# Side-chain swaps in a nanobody against a DUF6275 family protein

The target was a DUF6275 family protein from *Limosilactobacillus oris*, possibly a single domain of it. Its site consisted of strands and neighbouring loops, addressed by a 122-residue nanobody. None of these binders was made or assayed: structures and outcomes alike were computed.

Target sequence: MTTEQFIKLAKEKVKDYTYQEVLCKDESYSDHFSTFVVWQVKVLQNYKALLATSINGDQHYYEATYNGDKNQLYLDVYNKEDNKNFGVKKHDDQKYTVQVIKNIPNSFLNIEMYDSKILFSTAAEKIGWRTHFTQAELDRLKQRDDIAIDWSKAIIEPVEDD

Starting nanobody: QVQLVESGGGVVQAGGSLRLSCAASGSGFRILSMAWYRQAPGNVRRLVAAITTGGGRTNYEDSVRGRFTISRDNAENTVSLQMNSLKPEDTAIYYCNVFYYNSYEKRYEISWGQGTQVTVSS

Backbone model:
């Protein structure tokens, strides 16, 4: 087992679980999410990685463990049990939508979480897709050469992130 | 420039069904999404349903969810709206909309159909 083989297998198992258990076999989403490694480690013949998906609202983390002594891959699925927040120094986290044609609800920029694919649709956030961006994220989007938006004419308006 | 041809409007009794169709034609464009809007008398034009290219991702106005189905035939550049369980409040002019990348002008553009009347009698 190589590191590349391990990561490929881990991603396959996470994708299978996500399709079956999170997306409930809804084929309309089958090509709209990616799986990525949060961290990984190898010690001798053993591998471990933490993975996540690009699906908006998916609260799972996946821990893949390969035991080289047993030639077995384990997938631990974690779900959030609690969410608490604590006030810290205010940082401006205002989110914005990007609309390329004024008053056309299907002209909002949608970015796939983690894989950064683009489509244009309504501003409603869907599983695996973002429509609300911070100013820092907007500044990074303006640097992408695969986004053919005239940023001087785009309608950028504040929104409340849920 | 994209040309849009709409069909399928008409008069139907409440509870009935209609299917709208819209075909896009022209050159030098790449369609990104297609949609149906409607405008009742005295109101602004509002999005009814939208569908994206390739992925089949759909969006619906809340009042039509579960009753209307938008679909697209990418090979024909045609969008359809199947409207079931029609209500008098669905009465409006329905407009086809296409959001596309204009390859000649290198910008995003929209085009509208001329509109087709849907009338639902009680």
């Amino acid at each position: 087992m190589t590191t590349e083989q391990f990561i490929k297998l881990a991603k396959e198992k996470v994708k299978d679980y996500t399709y079956q258990e999170v997306l409930c076999k809804d084929e309309s989403y089958s090509d709209h999410f990616s799986t990525f490694v949060v961290w990984q480690v190898k010690v001798l013949q053993n591998y471990k990685a933490l993975l996540a998906t690009s699906i908006n609202g998916d609260q799972h983390y996946y821990e893949a463990t390969y035991n080289g002594d047993k030639n077995q891959l384990y997938l631990d699925v974690y779900n959030k049990e609690d969410n608490k927040n604590f006030g810290v120094k205010k940082h401006d986290d205002q989110k914005y939508t990007v609309q390329v044609i004024k008053n056309i609800p299907n002209s909002f920029l949608n970015i796939e979480m983690y894989d950064s694919k683009i489509l244009f649709s309504t501003a409603a956030e869907k599983i695996g897709w973002r429509t609300h961006f911070t100013q820092a994220e907007l500044d990074r989007l303006k640097q992408r050469d695969d986004i053919a938006i005239d940023w001087s004419k785009a309608i950028i308006e504040p929104v409340e992130d849920d | 420039q994209v040309q849009l041809v709409e069909s399928g409007g008409g008069v139907v009794q409440a509870g009935g069904s209609l299917r709208l169709s819209c075909a896009a034609s022209g050159s030098g464009f790449r369609i990104l999404s297609m949609a149906w809007y409607r405008q009742a008398p005295g109101n602004v034009r509002r999005l009814v349903a939208a569908i994206t290219t390739g992925g089949g991702r759909t969006n619906y106005e809340d009042s039509v969810r579960g009753r209307f189905t938008i679909s697209r035939d990418n090979a024909e550049n045609t969008v359809s709206l199947q409207m079931n369980s029609l209500k008098p409040e669905d009465t409006a002019i329905y407009y086809c909309n296409v959001f596309y990348y204009n390859s000649y002008e290198k910008r995003y553009e929209i085009s509208w159909g001329q509109g087709t009347q849907v009338t639902v009698s009680s």

Residues are numbered sequentially along each chain, not by an antibody scheme. On the target, strands supplied N110 and I118–S121, while loops supplied V100, I101, I104–S107, T122, A124, K126, W129 and I147–I149. Every swap was in the binder, and each mutant was built on and compared with the best design so far, called the working design.

## 1. R57F+Y108W

With R57F+Y108W, binding was predicted to be far poorer. In CDR2, R57 had hydrogen-bonded to target N110 and the A124 backbone while lying against L119, K126 and W129. In CDR3, Y108 had covered target F120, A148 and I149. The mutant could not be placed reliably on the target, and neither swap could be blamed individually.

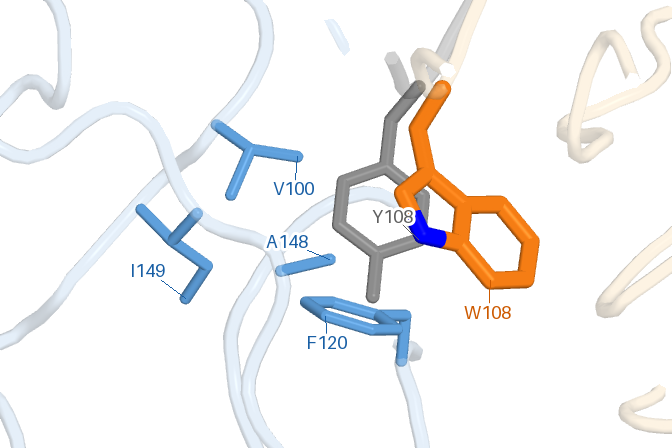
Y108W laid onto the earlier pose near target V100, F120, A148 and I149, with the old side chain gray, the new one orange and target residues blue. In every panel, a dashed line is a polar contact in that particular model; the text follows the consensus of the predictions, so the two can differ.

## 2. R57M

What R57M produced was tighter predicted binding. Methionine gave up the arginine's hydrogen bonds but kept its contacts with target L119, K126 and W129, and the backbone of binder T58 gained a hydrogen bond to K126. A flexible, neutral chain plausibly suited this greasy patch better than a positive charge beside a lysine. The mutant became the working design.

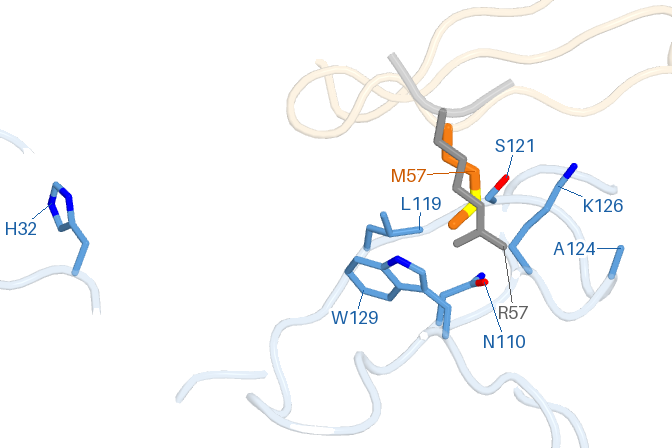
R57M among target N110, L119, A124, K126 and W129.

## 3. Y108D

Y108D gave a far worse binder in the prediction. The tyrosine had rested on target V100, F120, A148 and I149, and with aspartate no dependable complex emerged. A short, charged side chain was probably a poor cover for this hydrophobic surface.

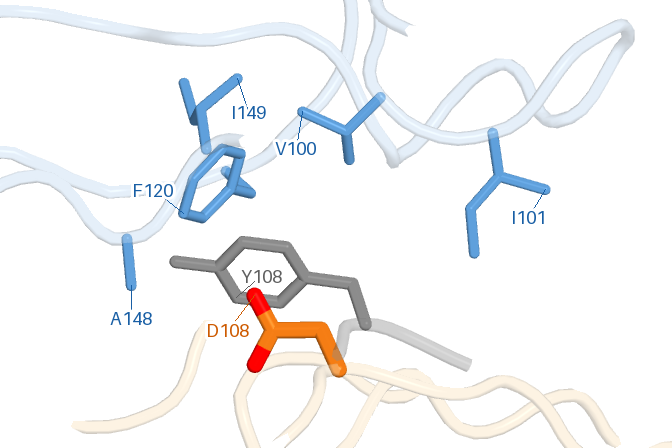
Y108D laid onto the earlier pose near target V100, F120, A148 and I149.

## 4. L32F

Relative to the working design, L32F was expected to bind far worse. The CDR1 leucine had leaned on target F120, whereas the mutant's position was uncertain. The larger, rigid ring may not have fitted against the strand.

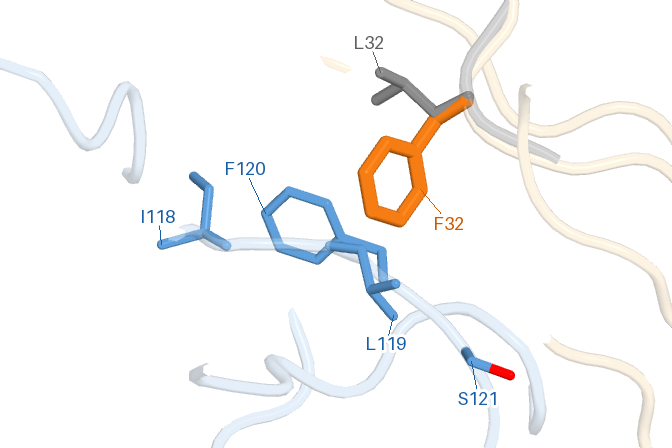
L32F laid onto the earlier pose beside target I118, L119, F120 and S121.

## 5. E109P

Introduced into the working design, E109P greatly loosened modelled binding. This CDR3 glutamate had only grazed target I101, yet the mutant found no convincing placement. Proline restricts the backbone and removes its amide hydrogen, so it may have distorted the segment between binder Y108 and I110.

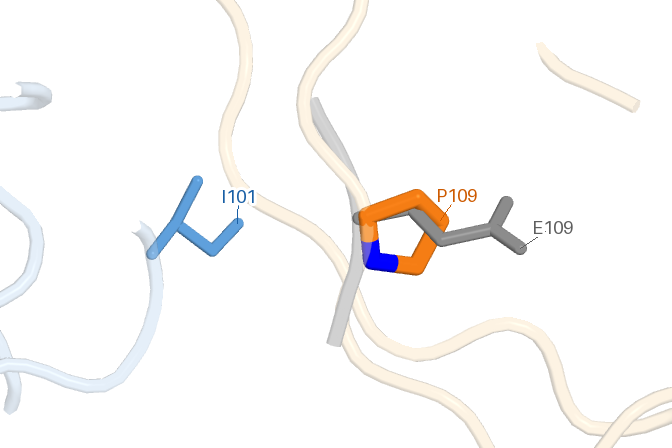
E109P laid onto the earlier pose near target I101.

## 6. A35S+Y101R

With A35S+Y101R, binding was likely to be poorer. CDR1 residue 35 remained at the fringe of target N106, while the CDR3 arginine turned a slight contact with target A148 into a hydrogen bond to its backbone. Binder N59 gained a bond to target K126, and binder R65 no longer sat near that like charge, but binder N97 lost its bond to target N106. That loss may have outweighed the gains.

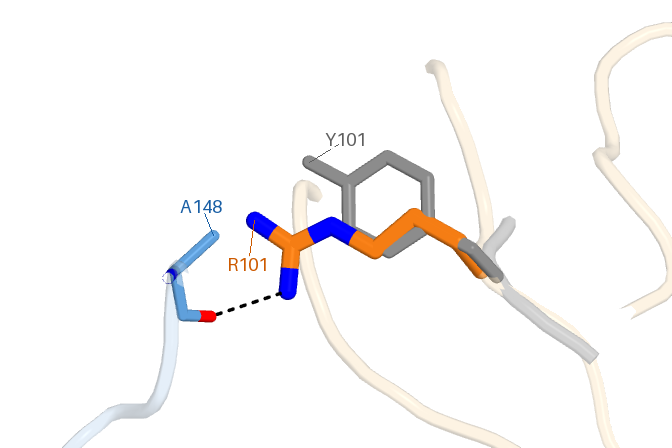
Y101R beside target A148.

## 7. M57R+I110E

M57R+I110E produced far weaker predicted binding and no trustworthy arrangement of the complex. Arginine replaced the methionine lying on target L119, K126 and W129, and glutamate replaced a CDR3 isoleucine nestled against target I101 and I104. Since the starting design had docked with R57, the likelier culprit was the charge placed against two isoleucines.

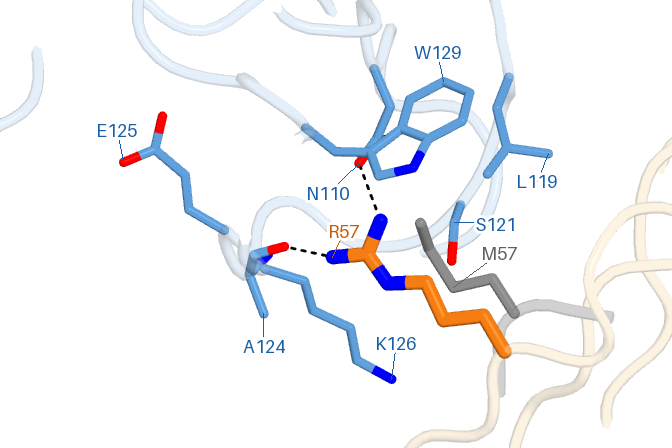
M57R among target N110, L119, A124, K126 and W129.

## 8. E109K

E109K gave a worse binder in the model. Lysine, like glutamate, merely brushed target I101, so the contacts did not explain the cost of reversing this charge.

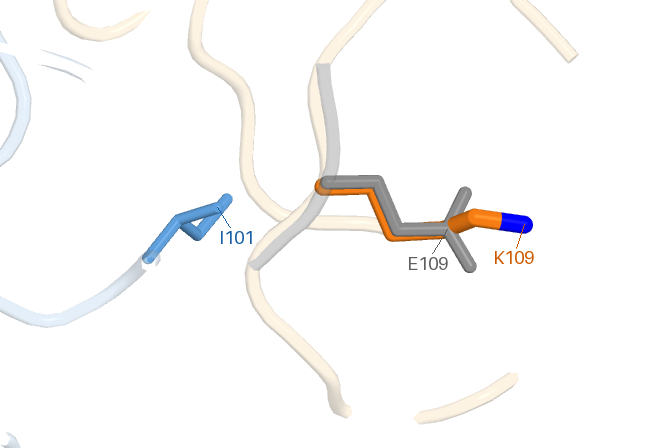
E109K beside target I101.

## 9. G55V+Y101L

Relative to the working design, G55V+Y101L was predicted to bind better. The CDR2 glycine had made no consistent contact, whereas valine settled against target W129. Leucine, like the tyrosine before it, only skimmed target A148. The added hydrophobic contact was a plausible source of the gain, although neither swap was tried alone. Both entered the working design.

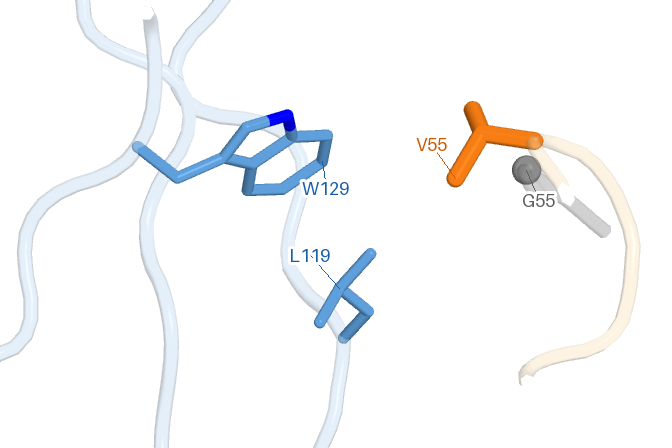
G55V near target L119 and W129.

## 10. T52R

The T52R swap greatly weakened computed binding. The small CDR2 threonine had lightly touched target L119, F120 and S121, and the mutant could not be positioned with confidence. There was probably too little room over this strand for a long, charged side chain.

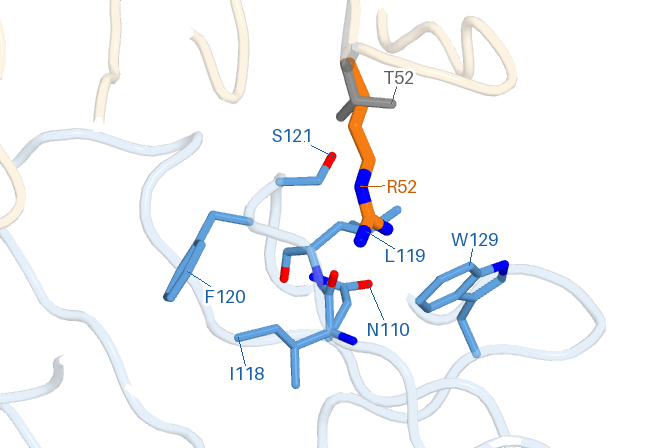
T52R laid onto the earlier pose near target N110, L119, F120, S121 and W129.

## 11. F99L

With F99L, binding was likely to be comparable. In CDR3, leucine kept the phenylalanine's contacts with target I101, S107 and F120, losing only V100. Hydrophobic bulk apparently sufficed without an aromatic ring, but the working design retained F99.

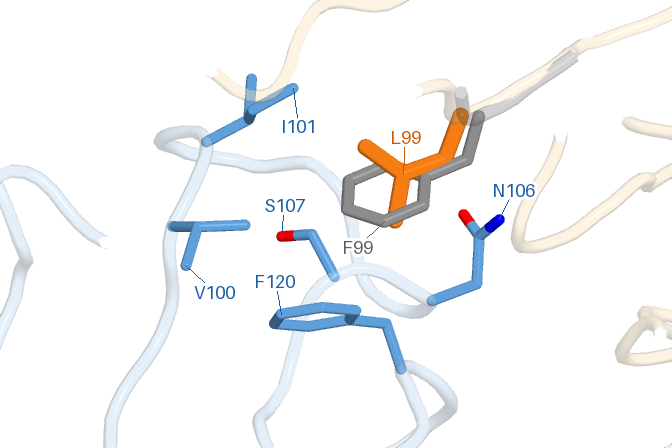
F99L among target V100, I101, S107 and F120.

## 12. S33R+Y108W

What S33R+Y108W produced was far weaker predicted binding, with no reliable docking. In CDR1, S33 had hydrogen-bonded to target N106. Binder Y108 had covered its hydrophobic patch and bonded to the target A148 backbone. Both replacements were larger, and either could have crowded the interface.

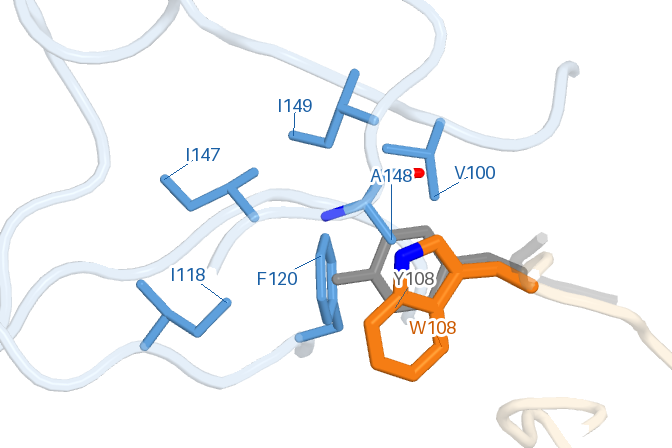
Y108W laid onto the earlier pose near target V100, F120, A148 and I149.

## 13. N97Q+L101Y

N97Q+L101Y brought little change in predicted binding. In CDR3, the longer glutamine formed a hydrogen bond to target N106, which asparagine had been only grazing, and tyrosine lay more fully on target A148. Framework W112, however, lost its contact with target I104. Gains and loss may have cancelled, and neither swap was kept.

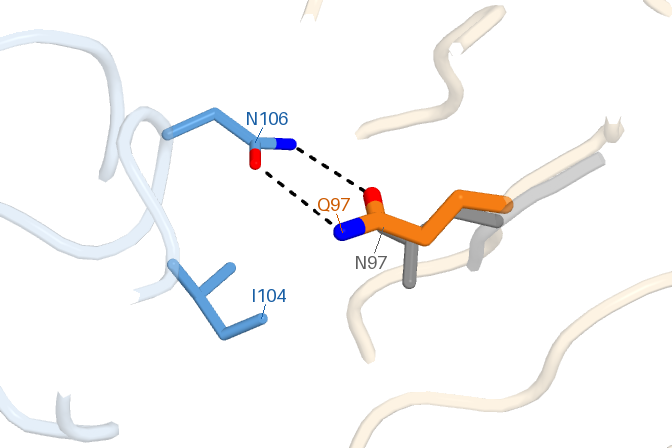
N97Q near target I104 and N106.

## 14. A50S+Y108Q

Relative to the working design, A50S+Y108Q was expected to bind worse. In CDR2, A50 had sat against target N106, whereas serine only brushed N106, S121 and T122. Glutamine kept the contact with target V100 and the bond to the A148 backbone, but lost the tyrosine's coverage of F120, A148 and I149. The reduced packing probably outweighed a new bond from binder N59 to target K126.

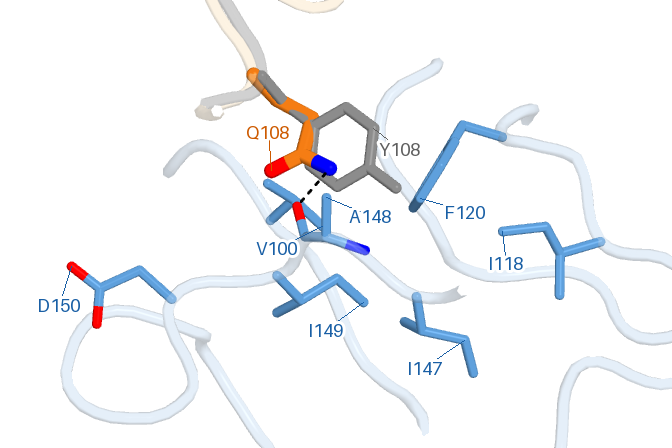
Y108Q near target V100, F120, A148 and I149.

## 15. N59G+F99L

Together, N59G+F99L greatly loosened predicted binding. In CDR2, N59 had hydrogen-bonded to target S121 and T122 and rested against the latter, while glycine made only a faint contact with K126. Leucine again lost target V100. Because F99L alone had been roughly neutral, the result pointed to the removal of the asparagine and its hydrogen bonds.

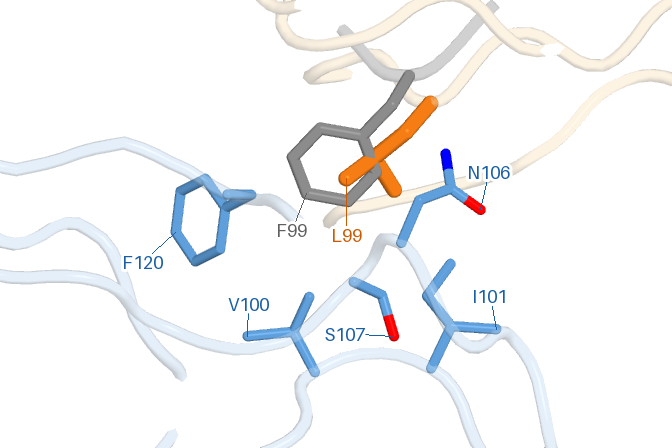
F99L among target V100, I101, S107 and F120.

## 16. F99Y+Y108L

With F99Y+Y108L, binding was predicted to be far poorer, and the complex was uncertain. Both original rings had contacted target V100 and F120. A hydroxyl at binder position 99 may have lacked room or a partner, while leucine at 108 offered less surface and no side-chain hydrogen bond. Their effects could not be separated.

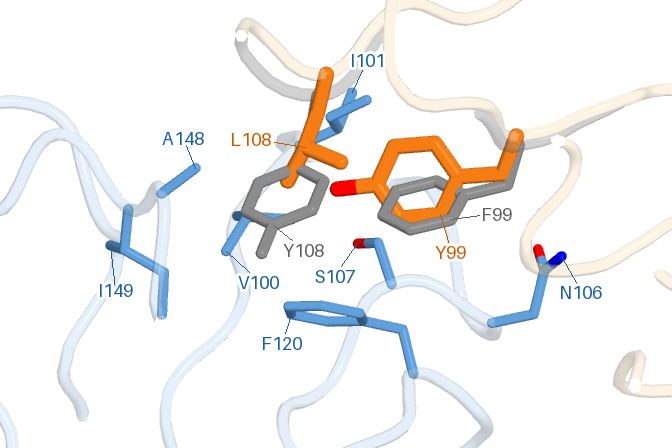
F99Y+Y108L laid onto the earlier pose near target V100, I101, S107, F120, A148 and I149.

## 17. S33N

S33N produced tighter predicted binding. Serine had hydrogen-bonded to target N106. Asparagine kept that bond, fitted against N106 and added bonds to the backbones of target N106 and F120. Its compact amide, both donor and acceptor, seemed well suited to bridging loop and strand. The swap joined the working design.

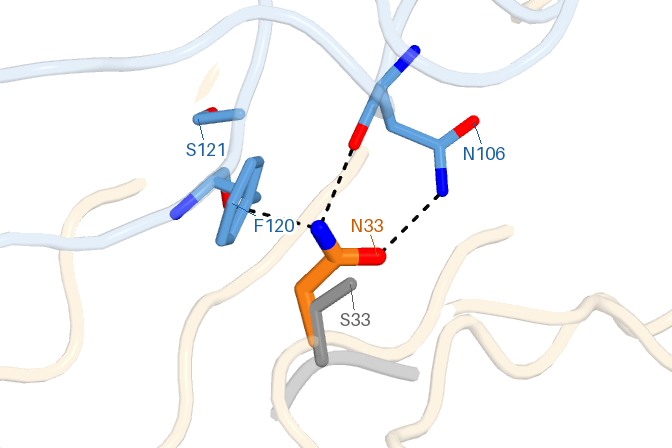
S33N among target N106, F120 and S121.

## 18. Y108S

Y108S gave a far worse binder in the prediction. Serine only skimmed target V100, I101 and A148, losing F120, I149 and the bond to the A148 backbone. It had a hydroxyl, but apparently lacked the reach and surface of tyrosine.

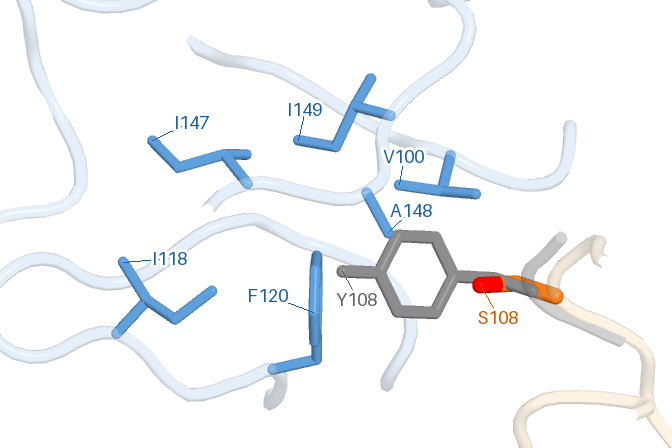
Y108S near target V100, F120, A148 and I149.

## The final design and what the target favored

The best design overall carried S33N+G55V+R57M+Y101L. Its interface was modelled with confidence, and it was predicted to bind far better than the starting nanobody.

Final nanobody: QVQLVESGGGVVQAGGSLRLSCAASGSGFRILNMAWYRQAPGNVRRLVAAITTGVGMTNYEDSVRGRFTISRDNAENTVSLQMNSLKPEDTAIYYCNVFYLNSYEKRYEISWGQGTQVTVSS

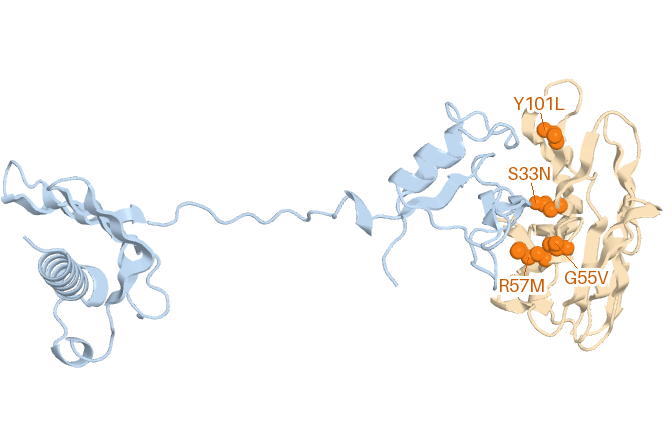
The final complex, with the target pale blue, the binder pale orange and the side chains that differ from the start as orange spheres.

The predictions favored hydrophobic coverage of the target surface around V100, I101, I104, F120, A148 and I149. On the binder, this meant leucine at 32, phenylalanine or leucine at 99, isoleucine at 110 and tyrosine at 108, where every mutant carrying a replacement fared worse. Framework Y37, L47 and W112 completed this face against target I104–N106. At the second patch, around target L119, K126 and W129, the models preferred neutral M57, accompanied by V55 and a small residue at 52.

Between these patches, the predictions favored short amides: binder N33 for target N106 and the F120 backbone, and binder N59 for target S121 and T122. Binder Y37 and N97 added further bonds to N106, while position 101 accepted leucine or tyrosine.

The models argued against charge at binder positions 108 and 110, added bulk at 32 and 52, glycine at 59, and proline or lysine at 109. A new hydrogen bond did not guarantee a predicted gain, and the improved designs were those that also kept their hydrophobic contacts.